Side-chain changes in a nanobody against a clostridial iron-sulfur cluster assembly accessory protein

The binder, a nanobody, covered a patch of β-strands and neighbouring loops on an iron-sulfur cluster assembly accessory protein from Clostridia. All structures and shifts in binding were computed, and none was measured.

Target sequence: MEFTFDEKAKNALNELIENSSEEYVRIKVFYGCGRPAYDLYPDFKSDEDEEVIISGIKFVVNKKDVRACNKLEIKYDKEVFNKGFYIRDLD

Starting binder: DVQLQESGGGSVQAGGSLTLSCTASGLTFSLYVMGWYRQAPGKERELIATINSVGYKYYKDSVQGRFIITRDNTGDNTKSTVTLQMNRLKPEDTAVYYCNTGDLQTQEQTWGQGTRVTVSS

Folding the sequences together gives this model.
């Protein structure tokens, strides 16, 4: 799992975790027609998760979803509806 | 197309409570983030709260602890209702409040018509 993000997105991810009681960024995968959709939010790690640490940020993905999370770009723009985050599949 | 129906605005004295409601239809509920924005006169529209389909809630700092967003997806897969409980209201909360849905797959947004909330001192 390779997640890429610029300094703006890194700062926003650190702030999201700092303002939370949870220490992991969960990547949630939603399956519909066409390509998968993604969300992110603070969560805990369970035995059903895979962990990756990138630039000091701890990410968790459910083991069933690892194939959908091969290469993701995480972007931040304060004007984007989803807490400012947008995730793009690069694979 | 996604359709939004908002209700619940009005006038209240400072310290009071109001509940806003928004029903979105014509969507696959798991792909949508729902939330509330507000716009006070002469100010930019600001995001105040969101809730995703698994129940994760996000709040702007200025409303954290006073506002409670909830989402009910127990109906069919094509409808979601979001409720914003606004407690301990202040005159600074006076604004037009907009329900919003954002599609996680396409990034397309749908906006409600807006609901006026007035908080008098």
């Amino acid at each position: 799992m390779e997640f890429t993000f610029d300094e703006k997105a890194k700062n926003a991810l650190n702030e999201l975790i700092e303002n939370s009681s949870e220490e992991y960024v969960r990547i949630k995968v939603f399956y519909g027609c066409g390509r998968p959709a993604y969300d992110l939010y603070p969560d805990f790690k369970s035995d059903e998760d895979e962990e990756v640490i990138i630039s000091g940020i701890k990410f968790v993905v459910n083991k069933k979803d690892v194939r959908a999370c091969n290469k993701l770009e995480i972007k931040y723009d304060k004007e984007v509806f989803n807490k400012g985050f947008y995730i793009r599949d690069l694979d | 197309d996604v359709q939004l129906q908002e209700s619940g605005g009005g006038s209240v004295q400072a310290g009071g409570s109001l509940t806003l409601s928004c029903t979105a239809s014509g969507l696959t509920f798991s792909l949508y983030v729902m939330g509330w924005y507000r716009q006070a006169p002469g100010k930019e529209r600001e995001l105040i709260a969101t809730i995703n389909s698994v129940g994760y809630k996000y709040y702007k700092d200025s409303v954290q602890g006073r506002f409670i967003i909830t989402r009910d997806n127990t109906g069919d897969n094509t409808k979601s209702t979001v409720t914003l409980q606004m407690n301990r209201l202040k005159p600074e909360d006076t604004a037009v409040y907009y329900c919003n849905t954002g599609d996680l797959q396409t990034q397309e947004q749908t906006w409600g018509q807006g609901t006026r909330v007035t908080v008098s001192s």

Numbering runs sequentially along each chain, without an antibody scheme, and residues belong to the binder unless labelled as the target's. Each variant was built on the reference, the best design up to that point, which was initially the starting binder.

1. Ser53Glu/Gly102Ile changed a CDR2 serine that grazed target Phe30 and a CDR3 glycine that grazed target Phe81. With these changes, predicted affinity fell sharply. No reliable binding pose emerged, so contacts could not explain the loss, although either site may have lacked room for a larger residue.

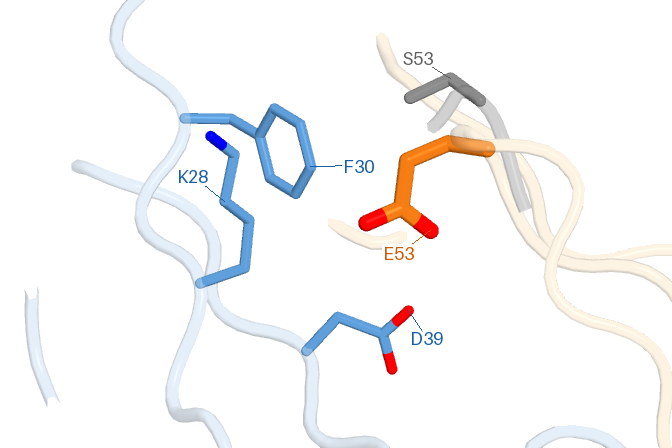
Ser53Glu is shown with the old side chain in gray, the new one in orange, and target Lys28, Phe30 and Asp39 in blue. Here and below, any dashes link polar atoms that lie close in one sampled model; the text follows the consensus of the predictions, so the two can differ.

2. Tyr58Pro/Leu104Phe replaced a CDR2 tyrosine lying against target Lys83 and a CDR3 leucine seated among target Phe30, Asp39 and Phe81. The variant was predicted to bind far more loosely than the reference. It could not be placed with confidence. Proline may have distorted the backbone, or phenylalanine may have fitted the leucine's site poorly.

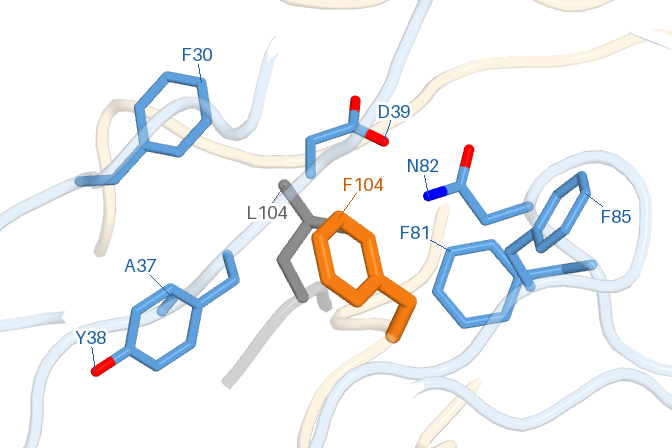
Leu104Phe is overlaid on the earlier pose, near target Phe30, Asp39 and Phe81.

3. Thr28Ile altered a CDR1 residue with no persistent target contact. After this change, predicted affinity was about the same. Isoleucine also made no lasting contact, which probably explained the result.

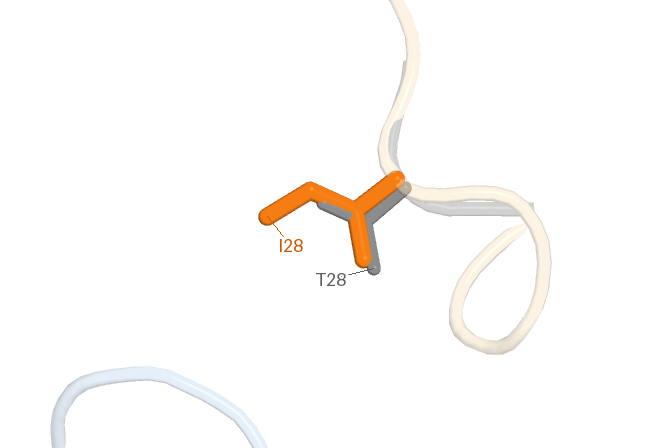
Thr28Ile is shown with no target residue near enough to draw.

4. Ser30Arg/Tyr56Phe changed a CDR1 serine resting on target Phe30 and a CDR2 tyrosine against target Tyr41, Pro42 and Lys83. The pair roughly matched the reference in predicted binding. Both new residues kept those contacts, and Leu104 added one with target Asn82. The tyrosine hydroxyl appeared dispensable.

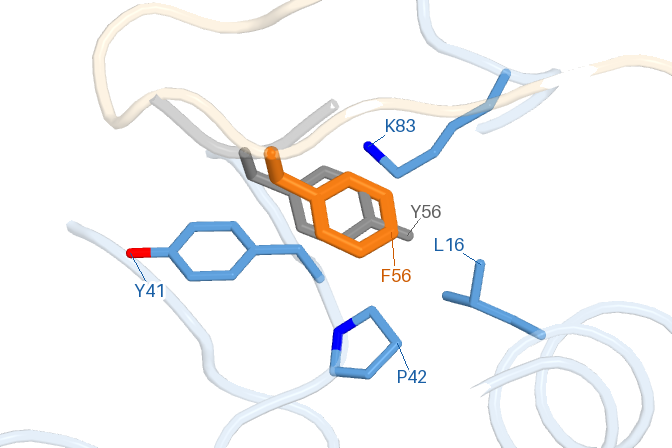
Tyr56Phe is shown with target Leu16, Tyr41, Pro42 and Lys83.

5. Tyr56Leu/Leu104Ser replaced the ring against target Tyr41, Pro42 and Lys83 and the leucine against target Phe30, Asp39 and Phe81. The variant was dropped, with far weaker predicted binding. No dependable pose was found. Both changes reduced the nonpolar surface available for packing, and either could have been responsible.

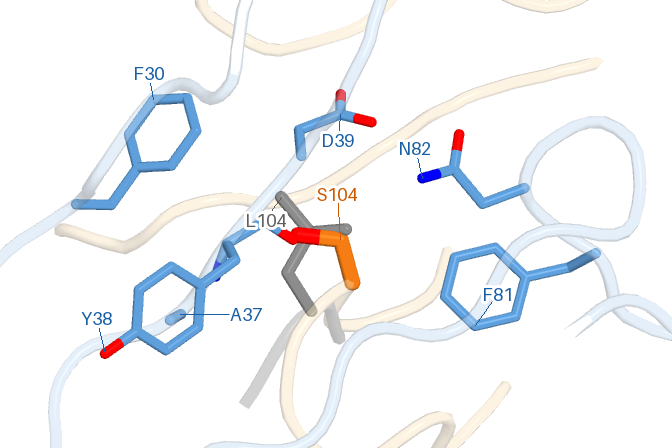
Leu104Ser is overlaid on the earlier pose, near target Phe30, Asp39 and Phe81.

6. Asp103Asn neutralized a CDR3 residue that only brushed target Phe81. With this change, predicted affinity rose, and the variant became the reference. Asparagine made the same marginal contact, so packing did not explain the gain. Removing a negative charge may have made this loop easier to bury.

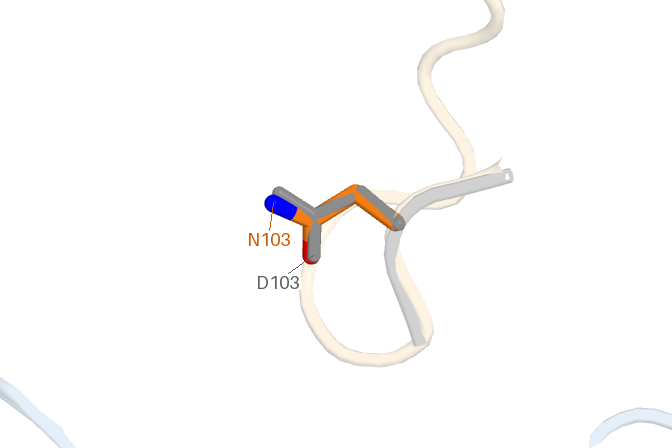
Asp103Asn is shown with no target residue within drawing range.

7. Ser30Leu changed a serine that, in the new reference, only grazed target Phe30. The variant was predicted to be on par with the reference. Leucine touched that ring just as lightly, suggesting that its extra carbons stayed exposed.

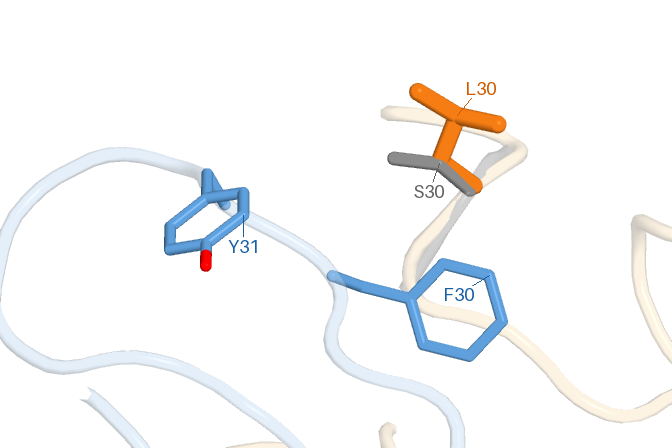
Ser30Leu is shown beside target Phe30 and Tyr31.

8. Tyr58Met replaced the ring lying against target Lys83. After this change, predicted affinity was lower. Methionine kept the contact, but Tyr56 lost its own with that lysine. A rigid ring may have supported the lysine's aliphatic chain better than flexible methionine did, at least in this background.

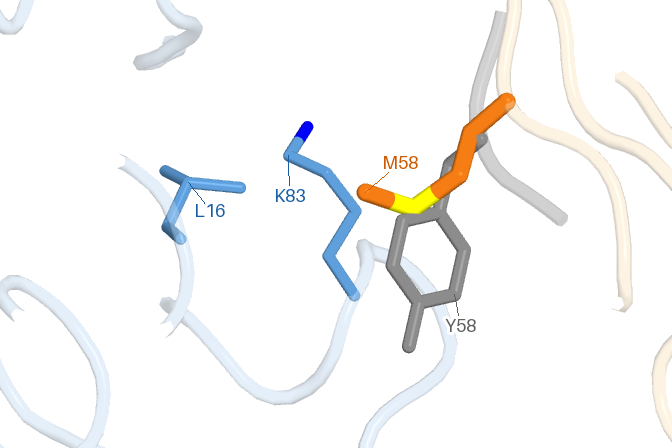
Tyr58Met is shown with target Leu16 and Lys83.

9. Ser30Leu/Tyr58Met combined changes at the light contact with target Phe30 and the firmer one with target Lys83. The pair underperformed the reference in predicted binding. Leu30 remained peripheral, and Met58 met target Lys83 while Tyr56 again lost it. The single changes pointed to methionine as the cause.

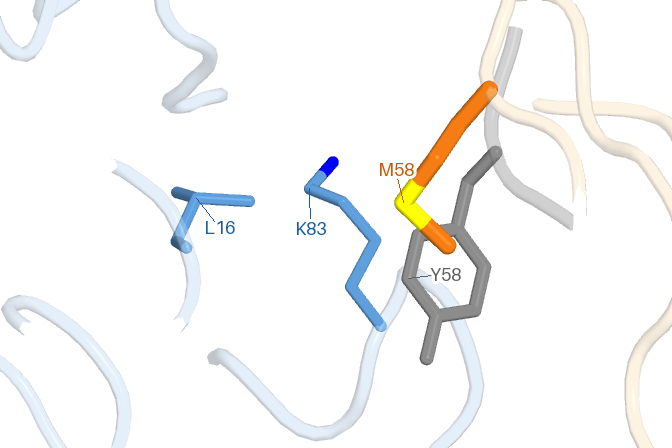
Tyr58Met in this double variant is shown beside target Leu16 and Lys83.

10. Phe29Leu/Leu31Phe changed two CDR1 residues, the first without stable target contact and the second just reaching target Phe30 and Ala37. The variant was predicted to bind better and was kept as the reference. Leu29 stayed off the interface, whereas Phe31 lay against target Phe30, Tyr31, Gly32 and Ala37. The broader ring plausibly covered this patch more fully, although neither change was tested alone.

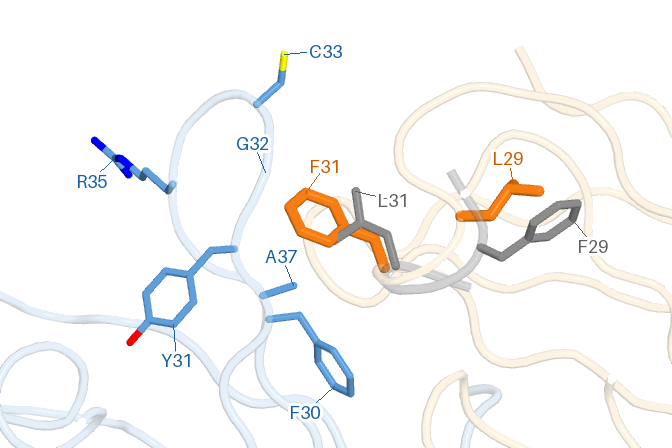
Leu31Phe and Phe29Leu are shown with target Phe30, Tyr31, Gly32 and Ala37.

11. Thr28Ile/Ser30Leu altered a threonine now skimming target Gly32 and Cys33 and a serine skimming target Phe30 and Tyr31. With both changes, predicted affinity stayed about where it was. Ile28 settled against target Cys33 and Leu30 against target Phe30, but these contacts apparently added little.

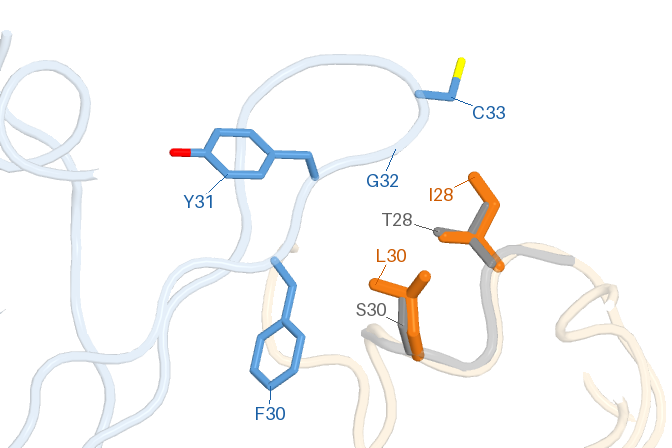
Ser30Leu and Thr28Ile are shown with target Phe30, Tyr31, Gly32 and Cys33.

12. Gln109Gly removed a CDR3 side chain that rested on target Phe81. The variant was predicted to bind far more loosely than the reference. Glycine made no lasting contact and Phe31 lost target Gly32, while a new salt bridge from Glu44 to target Lys78 did not compensate. Lost packing and a more flexible loop were both plausible causes.

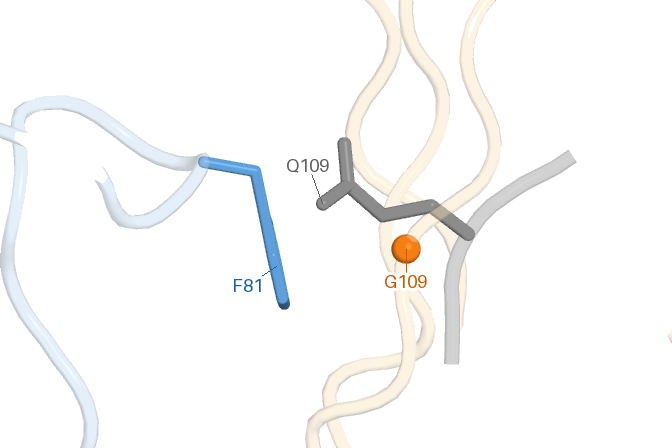
Gln109Gly is shown beside target Phe81.

13. Ser30Leu/Asn100His changed the serine near target Phe30 and Tyr31 and a CDR3 asparagine that brushed target Phe81. After these changes, predicted affinity was essentially the same. Leu30 engaged target Phe30 and His100 engaged target Phe81, but Val33 lost its contact with the latter, perhaps offsetting any gain.

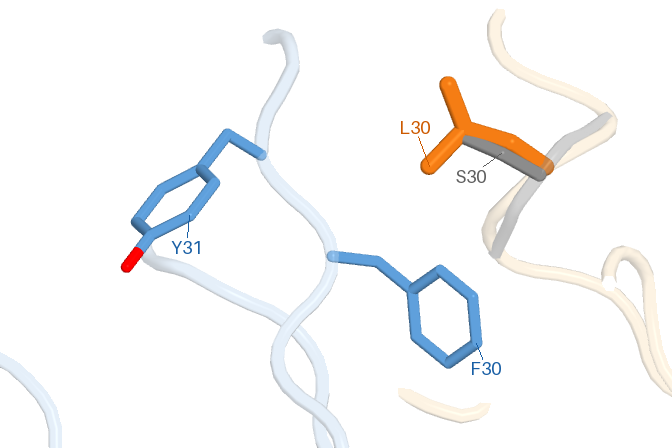
Ser30Leu is shown next to target Phe30 and Tyr31.

14. Tyr58Gln/Leu104Pro replaced the tyrosine on target Lys83 and the leucine now against target Phe30, Tyr38 and Asp39. The pair fell far short of the reference in predicted binding. Its pose was uncertain. Proline may have bent CDR3 and left the leucine's site unfilled, and losing the tyrosine ring may also have contributed.

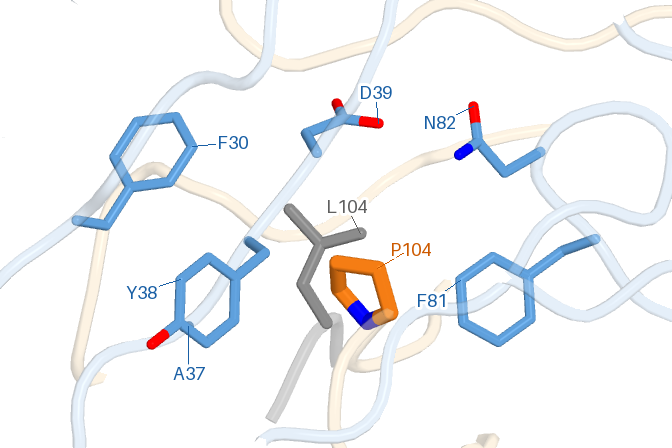
Leu104Pro is shown with target Phe30, Tyr38, Asp39 and Phe81.

15. Ser30Asn/Leu104Asn changed the serine bordering target Phe30 and Tyr31 and the leucine against target Phe30, Tyr38 and Asp39. The variant was discarded, with much weaker predicted binding. No trustworthy pose emerged. Because position 30 had tolerated other residues, a polar amide in the leucine's site was the likelier cause.

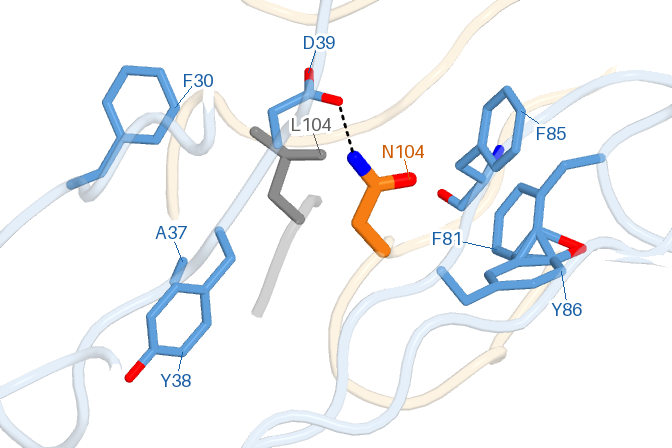
Leu104Asn is shown with target Phe30, Tyr38, Asp39 and Phe81.

16. Ser30Leu/Tyr58Met was repeated on the current reference, where the serine grazed target Phe30 and Tyr31 and the tyrosine lay on target Lys83. With this pair, predicted affinity held roughly steady. Met58 retained target Lys83 and Tyr56 again lost it. Unlike in variant 9, Leu30 pressed against target Phe30, which may have balanced the cost.

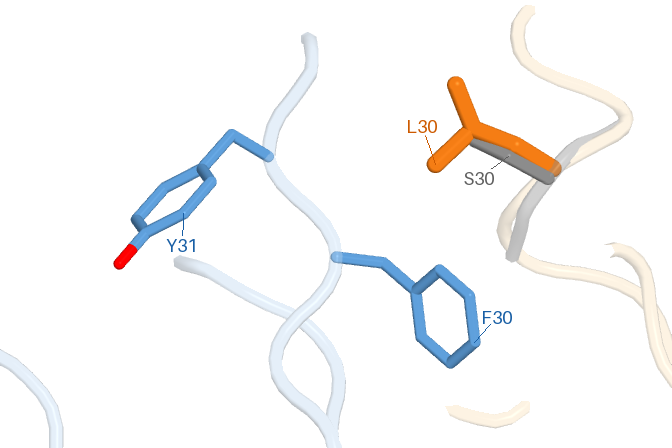
Ser30Leu is shown alongside target Phe30 and Tyr31.

17. Ser53Val/Gly102Asp enlarged two residues in light contact with target Phe30 and Phe81, respectively. The variant was predicted to bind much more loosely than the reference. Both contacts became closer, but target Phe81 lost Gln107 and Gln109 and instead met binder Tyr37, Leu47 and Thr50. This suggested an unfavorable rearrangement, possibly driven by a carboxylate against the ring.

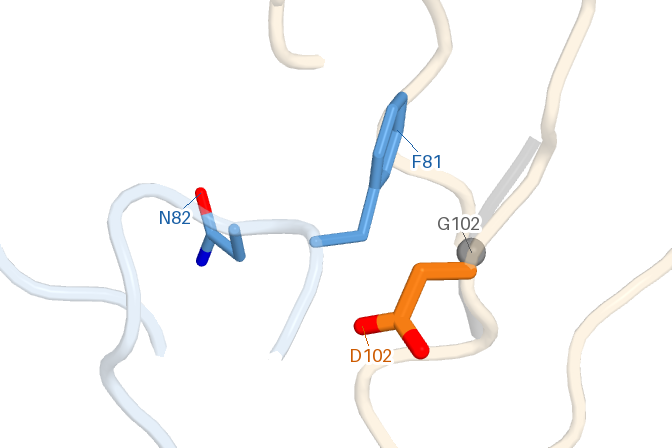
Gly102Asp is shown with target Phe81 and Asn82.

18. Ser30Thr/Gly102Ser modestly enlarged the serine near target Phe30 and Tyr31 and the glycine near target Phe81. After these changes, predicted affinity was lower. Thr30 rested on target Phe30, Ser102 brushed target Phe81 and Asn82, and Val54 reached target Lys28. However, Tyr56 lost target Lys83 and Gln109 lost target Phe81. Even a small side chain at position 102 may have disturbed CDR3, though it was not tested alone.

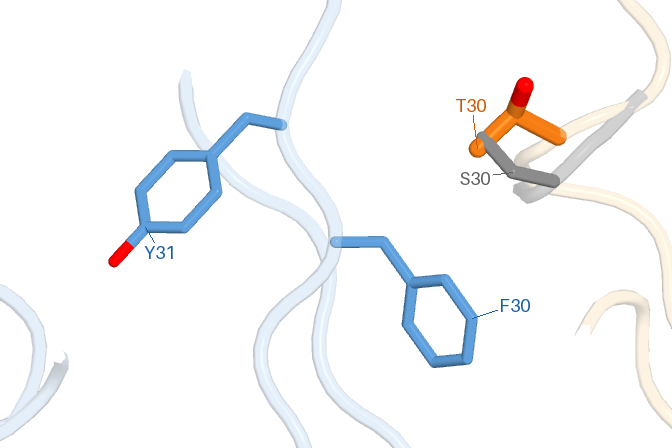
Ser30Thr is shown with target Phe30 and Tyr31.

19. Thr28Ile/Asn100His changed the threonine skimming target Gly32 and Cys33 and the asparagine brushing target Phe81. The pair outperformed the reference in predicted binding and replaced it. Ile28 fitted against target Gly32 and Cys33, and His100 against target Phe81, without the loss at Val33 seen in variant 13. Each change had been neutral alongside Ser30Leu, so closer packing at both sites may have helped, but neither could be credited alone.

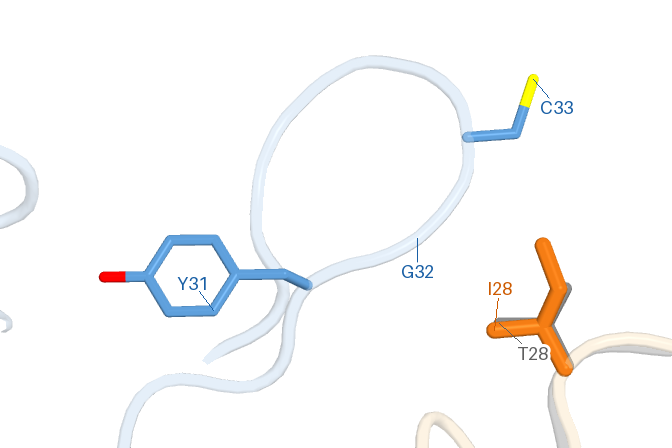
Thr28Ile is shown with target Tyr31, Gly32 and Cys33.

Variant 19 was the best design overall and carried Thr28Ile/Phe29Leu/Leu31Phe/Asn100His/Asp103Asn. It was predicted to bind far better than the starting binder, with a confidently modelled interface.

Final binder: DVQLQESGGGSVQAGGSLTLSCTASGLILSFYVMGWYRQAPGKERELIATINSVGYKYYKDSVQGRFIITRDNTGDNTKSTVTLQMNRLKPEDTAVYYCHTGNLQTQEQTWGQGTRVTVSS

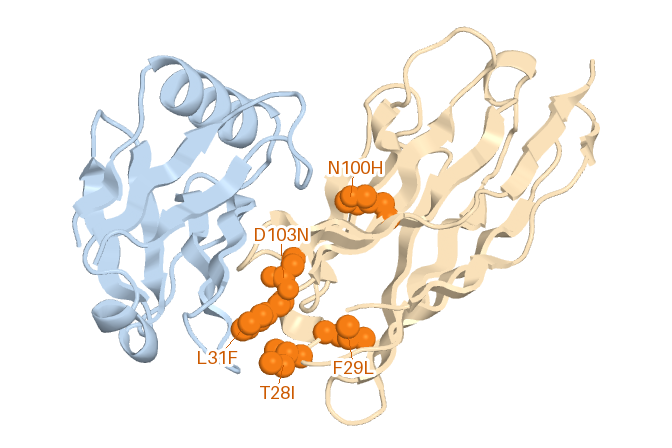
The final complex is shown with the target in pale blue, the binder in pale orange, and side chains that differ from the start as orange spheres.

Overall, the predictions favored nonpolar and aromatic packing around target Phe30, Tyr41 and Phe81. In CDR1, this meant phenylalanine at position 31, introduced with Leu29, and isoleucine at 28 against target Gly32 and Cys33. Position 30 accepted several residues without clear benefit. In CDR2, the predictions favored aromatic rings at 56 and 58 around target Lys83, although methionine at 58 was tolerated in one background.

In CDR3, they favored leucine at 104 against target Phe30 and Asp39, neutral asparagine at 103, glycine at 102, and His100 and Gln109 against target Phe81. Several unvaried residues completed the modelled interface: Asn52 hydrogen-bonded to target Asp39, Gln105 bonded to the backbone of target Cys33 and Arg35, Val54 met target Phe30 and Tyr41, and Gln107 met target Phe81 and Tyr86. The predictions argued against removing the Gln109 side chain, replacing Leu104, or enlarging Gly102 or Ser53, although the evidence at those last three positions came only from paired changes.